Single-residue variants of a minibinder against a C2H2-type domain-containing protein

The target was a C2H2-type domain-containing protein, of which the sequence used here may be a single domain. The binding site was made up mostly of strand residues, including a run at the C-terminal end of the chain, together with a few loop residues.

Target sequence: MGVAYNLTCKRCSYNQNVFLGIGFRYMYLTDILEWYEEPIGKERLREFSKDEITKHVCYHGLYLCNECKFLLNAVYLHLESHSDIYTNRYNCPRCSGVMPAKPIDDEIEAVALACPDCGHANLVCRSYMDWD

Starting minibinder, 93 residues: GRNFRLYLILKGGNYFVRLINKKTNKVFKATVPDDEMKKAMKEMSAKEFVEFLDEKKSKDGYSSSLKDILKDLEKSEGLDPDFLLFFFKHFIQ

Structure prediction before any mutation:
Amino acid sequence: MGVAYNLTCKRCSYNQNVFLGIGFRYMYLTDILEWYEEPIGKERLREFSKDEITKHVCYHGLYLCNECKFLLNAVYLHLESHSDIYTNRYNCPRCSGVMPAKPIDDEIEAVALACPDCGHANLVCRSYMDWD
Amino acid sequence: GRNFRLYLILKGGNYFVRLINKKTNKVFKATVPDDEMKKAMKEMSAKEFVEFLDEKKSKDGYSSSLKDILKDLEKSEGLDPDFLLFFFKHFIQ
Repeated sequence: MGVAYNLTCKRCSYNQNVFLGIGFRYMYLTDILEWYEEPIGKERLREFSKDEITKHVCYHGLYLCNECKFLLNAVYLHLESHSDIYTNRYNCPRCSGVMPAKPIDDEIEAVALACPDCGHANLVCRSYMDWD
Repeated sequence: GRNFRLYLILKGGNYFVRLINKKTNKVFKATVPDDEMKKAMKEMSAKEFVEFLDEKKSKDGYSSSLKDILKDLEKSEGLDPDFLLFFFKHFIQ
């Protein structure tokens, strides 16, 4: 189950929609392999898919850049088998800093997120759509 | 509130789309071949994409047009053609 949120700043024109959670497309490795496009992670998906005991965690999350406070809405992918572990990583598309290893854990509506553009106000978060 | 529900299911080479306005109970339903959906998302503007989806609307008599659902919701929810195209790209990449 996923939810779509709108994030807006009270002070400036920042306005972003984000999708968070897990839907049907994240349930099976065979499905994830069909739509996942980043080359390194895709090759790791192929490798892990050969191991029948592979466990995965895959969902759409919100990454907060610790350096510039940019918010990246992107796929979290974690693969674990008997002998190997893989977690995808991102660099901030704005400042190139290394993004945290995991998306924000907390319920997005409960988290105080500074505006990525102006930094002078926290974002207002509104949910508006469920998705699967 | 969360006034919308989107179902998007890939089965047998087709995407089955259902978008529900939970306040009015209007429902948009469409079936779109996988290849056509991916091409449309890559090549079309948001306005063209809405028209494309409406062309694929179910003819079973119970589906509202996507344009009608989007028009009903623009006032308060910010769901417009640009955000809708973003939603589909997000699901399908």

In the starting design, the binder's first strand paired through backbone hydrogen bonds with target Y128, D130 and D132. Its fourth helix lay across target N17, F19, R25, M129 and W131, and binder R2, R5 and K22 formed salt bridges with the target's terminal strand. All structures, and the direction of every change in binding, were computational predictions that no measurement confirmed. Each round applied one edit to the best binder so far, called the current lead, and compared the two.

Round 1. F87Y was strongly disfavored by the calculation. In the starting design, F87 on the fourth helix rested against target F19 and M129, whereas the tyrosine variant could not be placed on the target with confidence. Tyrosine differs only by a hydroxyl, which suggests that this nonpolar spot had no room or no hydrogen-bond partner for it. The starting design remained the current lead.

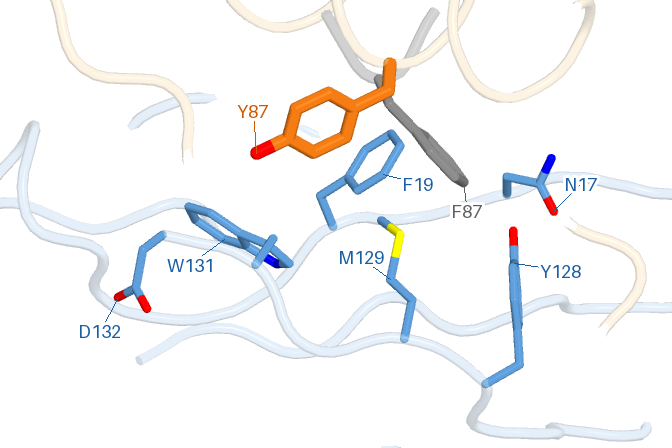
F87Y with target N17, F19, Y128, M129, W131 and D132; in the close-ups the old side chain is gray, the new one orange and target residues blue. Throughout, dashed lines are the polar contacts of just the one model drawn; the text goes by what most predictions agree on, which may be fewer bonds.

Round 2. F83M gave a large predicted gain and was carried forward. The phenylalanine, one turn before F87 in the fourth helix, had contacted target N17, while the methionine reached target N6 and Y128 instead. A flexible, unbranched side chain may have followed this strand surface more closely than a rigid ring could, while still supplying nonpolar contact.

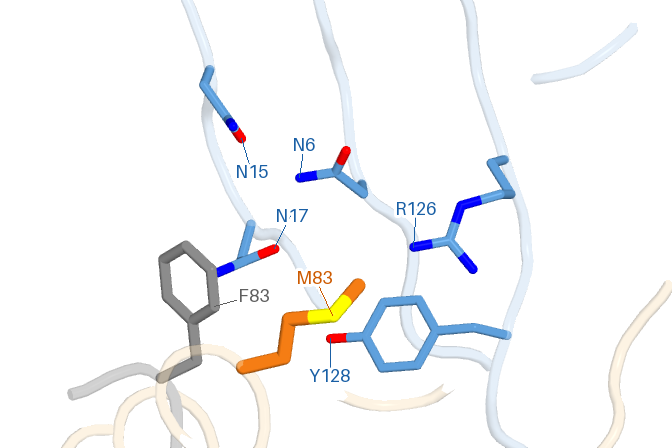
F83M with target N6, N15, N17, R126 and Y128.

Round 3. G1H produced a large predicted loss and was not retained. The binder's N-terminal glycine had only grazed target S127 and Y128, and with histidine no reliable complex was obtained. An imidazole ring might have crowded the approach to the target strand, but such faint original contacts did not explain the size of the loss.

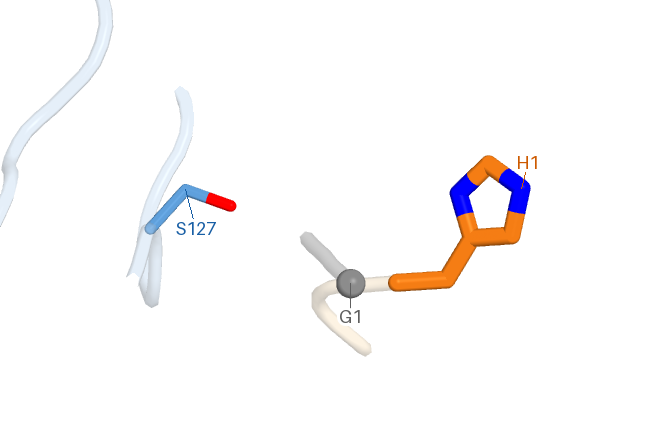
G1H beside target S127.

Round 4. F91Y left predicted binding about the same, and the current lead kept its phenylalanine. At the end of the fourth helix, either ring lay against target F19, R25 and W131, and the backbone hydrogen bond to R25 was preserved. Tyrosine added contact with target Y26 and a hydrogen bond to the backbone of target D132. The cost of removing water from the hydroxyl may have offset these additions.

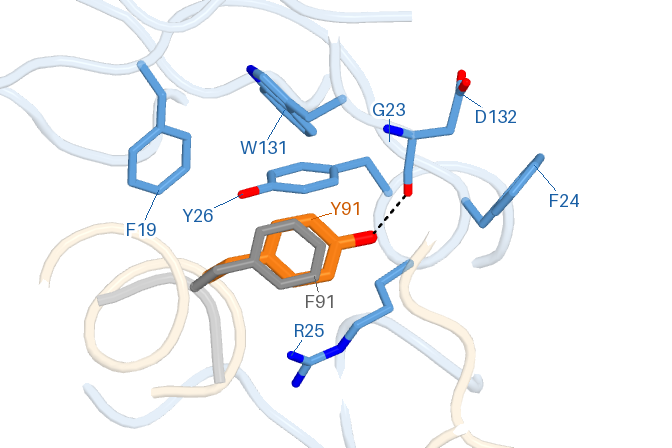
F91Y with target residues including F19, R25, Y26, W131 and D132.

Round 5. The I92D variant was expected to be a much weaker binder and was set aside. I92, in the binder's C-terminal loop, had made only marginal contact with target R25, and the aspartate variant had no dependable bound arrangement. A nearby arginine was thus not enough to make an acid favorable. Repulsion from target E37 or lost nonpolar packing within the binder could have contributed, although the contacts established neither.

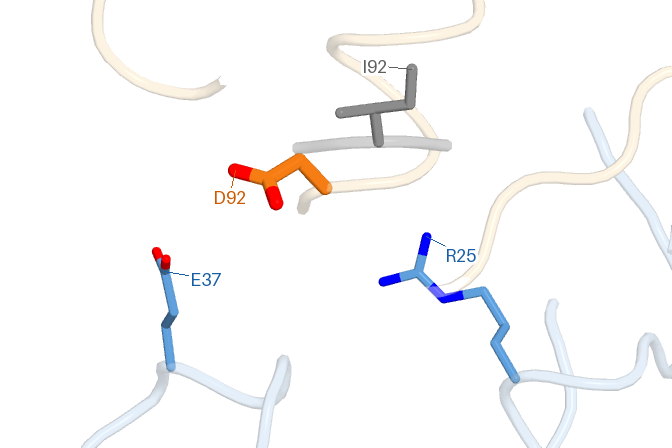
I92D with target R25 and E37.

Round 6. L6F was heavily disfavored, so leucine stayed. L6 sat in the binder's first strand, where its backbone hydrogen-bonded to target D130 and D132 and its side chain met target M129. With phenylalanine, the binding mode became uncertain. The larger ring probably did not fit beside M129 at the spacing needed for the two strands to pair.

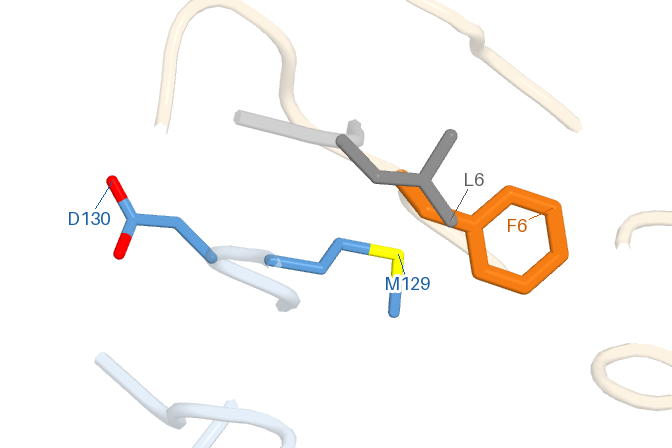
L6F with target M129 and D130.

Round 7. F4I led to a predicted loss and was not kept. Both residues, at the start of the first strand, touched target M129 and made a backbone hydrogen bond with target D130. Elsewhere, binder R2 gained a hydrogen bond to target S127 and contact with M129, and binder L10 reached target E34, but binder L79 came away from M129. Isoleucine branches close to the backbone and may have disturbed the packing there, though these mixed changes gave no clear cause.

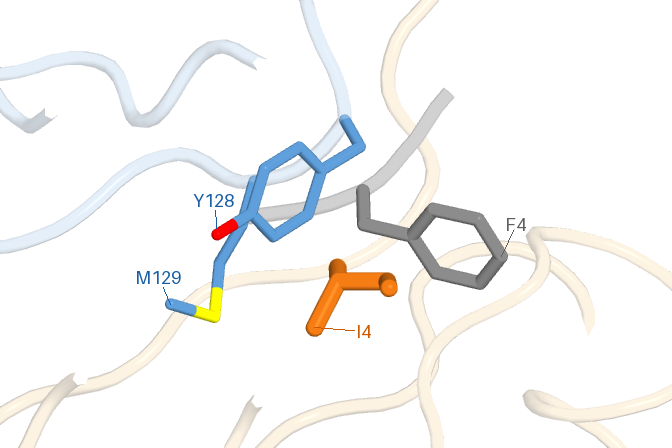
F4I with target Y128 and M129.

Round 8. R2K caused a large predicted loss, leaving the current lead unchanged. From the binder's N-terminal loop, arginine had lain along target V3, S127 and Y128 and formed a salt bridge with target D130. The lysine variant could not be positioned reliably despite carrying the same charge. The longer reach and flat guanidinium group of arginine were plausibly needed to make the packing and the salt bridge at once.

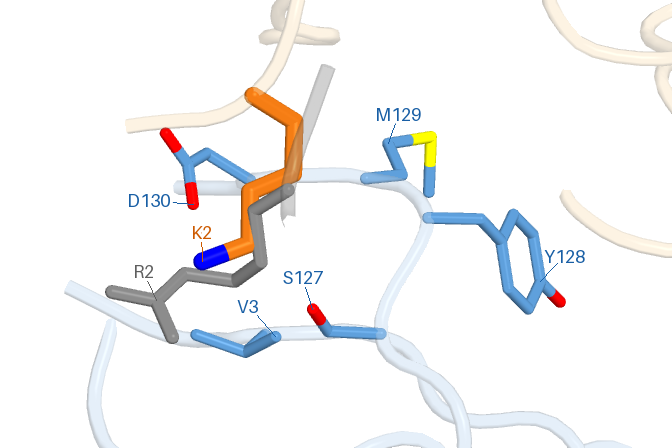
R2K with target V3, S127, Y128, M129 and D130.

Round 9. The calculation strongly disfavored M83T, and methionine was retained. M83 had spanned target N6 and Y128, whereas threonine yielded no trustworthy model of the complex. Threonine is short, polar and less suited to a helix. Taken with the earlier phenylalanine, this suggested that the position called for a nonpolar side chain with both length and flexibility.

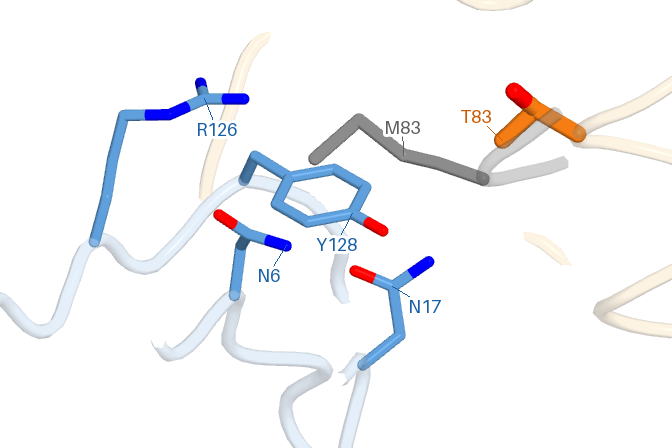
M83T with target N6, N17, R126 and Y128.

Round 10. Y7A was expected to give a much weaker binder and was dropped. The tyrosine on the first strand had packed against target F24 and D132, while alanine only brushed D132. Binder L79 also lost its contacts with target Y128 and M129. New contacts from binder F4 to target Y128 and from binder L10 to target E34 apparently did not make up for the missing ring and the looser packing at L79.

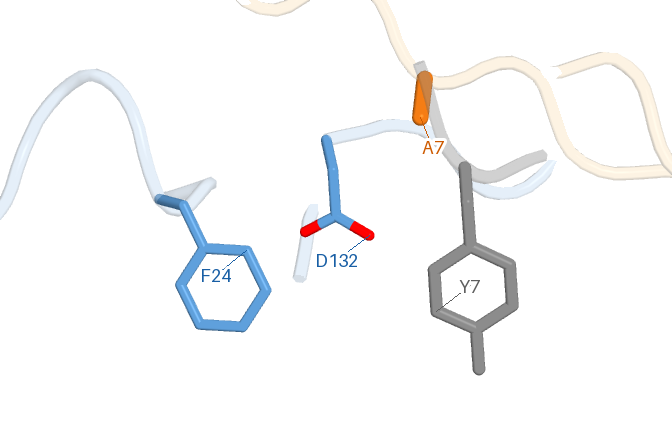
Y7A with target F24 and D132.

Round 11. F4A was favored by the calculation and joined F83M in the current lead. Alanine preserved both the contact with target M129 and the backbone hydrogen bond with target D130, and the only contact lost was between binder R2 and target Y128. No new interaction accounted for the gain. One reading, consistent with the isoleucine result, is that this position worked mainly through its backbone and that a small side chain let the strands settle together more easily.

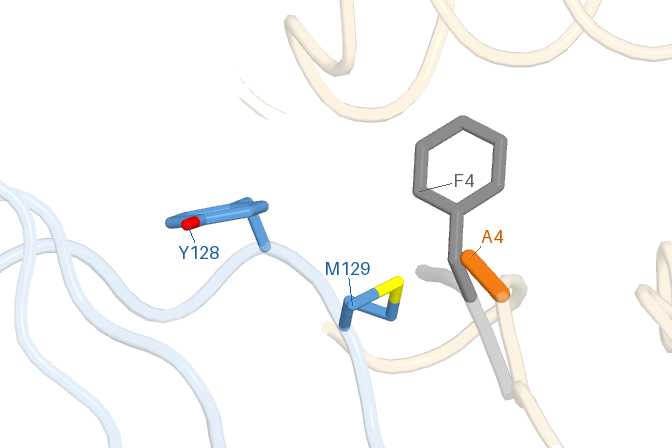
F4A with target Y128 and M129.

Round 12. F86D brought a predicted gain and was added to the current lead. Phenylalanine on the fourth helix had leaned on target N17, whereas aspartate hydrogen-bonded to N17 and touched target F19. Binder H90 gained a hydrogen bond to target H60 and contact with target N73, and binder R2 regained target Y128, while binder F91 gave up its packing and backbone hydrogen bond with target R25. A carboxylate probably suited the asparagine amide better than a nonpolar ring did, and its smaller size may have allowed the helix to reseat.

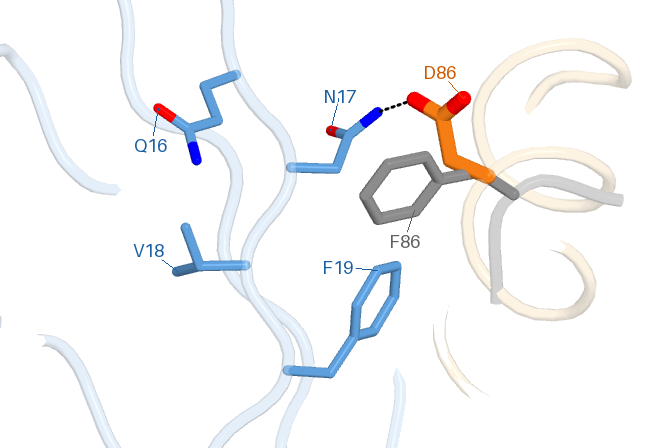
F86D with target Q16, N17, V18 and F19.

Round 13. R5Q made no appreciable difference to predicted binding and was not adopted. Arginine on the first strand had contacted target M1 and D130 and formed a salt bridge with target D132. Glutamine kept only the D130 contact. The salt bridge therefore seemed to contribute little overall, as is common when water competes for both charges.

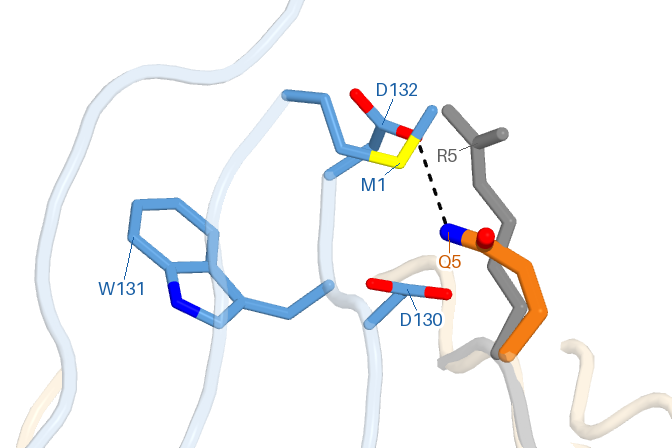
R5Q with target M1, D130, W131 and D132.

Round 14. A4R resulted in a large predicted loss, so alanine remained. Arginine maintained the interactions with target M129 and D130, and it also packed against target Y128 and hydrogen-bonded to that residue's backbone. Binder R2, however, lost its hydrogen bond to target S127. A bulky, charged group in this apparently confined spot, close to another arginine, may have cost more than its new contacts returned. Alanine's advantage over phenylalanine and isoleucine pointed the same way.

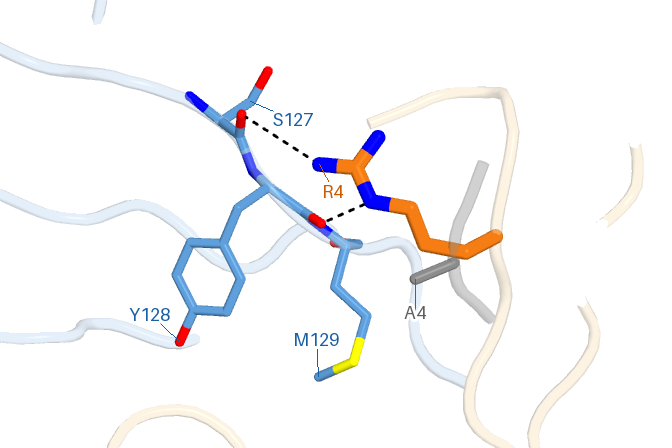
A4R with target S127, Y128 and M129.

Round 15. I9V was essentially neutral in the calculation, and the current lead kept isoleucine. Either side chain at this first-strand position made only glancing contact with target R25. Both are nonpolar, branched residues well suited to a strand, so removing one carbon at the rim of the interface presumably changed little.

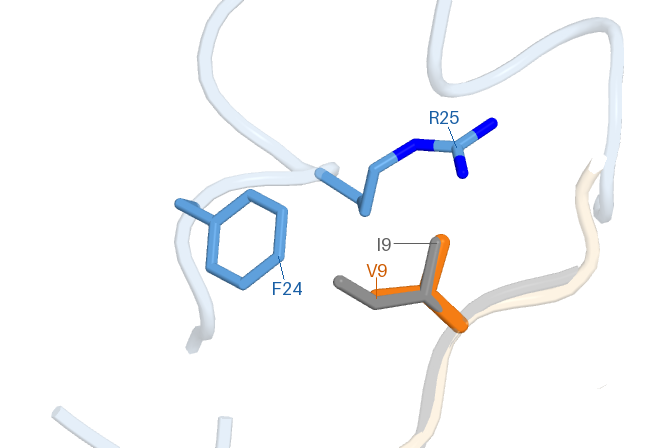
I9V with target F24 and R25.

Round 16. The F87V variant was expected to bind far more weakly and was not taken forward. Valine still touched target F19 and M129 but no longer reached target W131. Packing was also lost between binder R2 and target D130, binder L79 and target M129, and binder D86 and target F19. In exchange, binder L10 contacted target E34 and binder F91 recovered its backbone hydrogen bond to target R25. Together with the tyrosine result, this suggested a hydrophobic hollow that a plain phenyl ring filled well and that valine left partly empty.

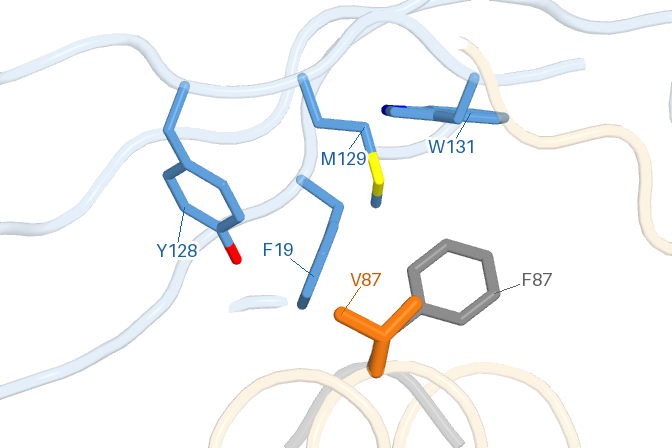
F87V with target F19, Y128, M129 and W131.

The best design overall was the lead from round 12, which carried F4A, F83M and F86D and was expected to be a much stronger binder than the starting design. Its interface was modelled with confidence.

Final sequence: GRNARLYLILKGGNYFVRLINKKTNKVFKATVPDDEMKKAMKEMSAKEFVEFLDEKKSKDGYSSSLKDILKDLEKSEGLDPDMLLDFFKHFIQ

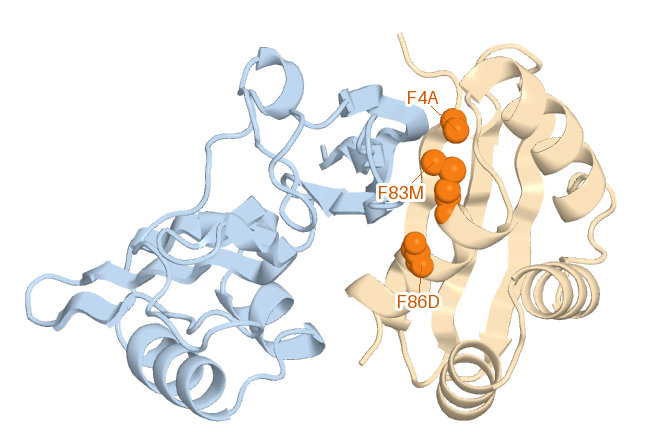
The whole final complex, with the target in pale blue, the binder in pale orange and the side chains that differ from the start as orange spheres.

For this target, the predictions favored a binder that paired one strand with the backbone of target D130 and D132 and laid a helix over target F19, M129 and W131. Along the binder's N-terminal loop and first strand, they favored arginine at position 2, a small residue such as alanine at 4, leucine at 6 and the tyrosine ring at 7. On the helix, they favored a long, flexible methionine at 83, a short hydrogen-bond acceptor such as aspartate at 86 facing target N17, and phenylalanine at 87. Binder L79, H90 and F91 completed the modelled packing, and binder K22 added a salt bridge to target D130. Glutamine at binder position 5, valine at 9 and tyrosine at 91 were tolerated without predicted benefit.

The predictions argued against bulky or branched side chains at binder position 4, a larger ring at 6, truncation at 7, 83 or 87, histidine at 1 and aspartate at 92. They also disfavored two edits that looked conservative, R2K and F87Y, which suggests that these positions needed a close match in shape as well as the appropriate charge or aromatic character.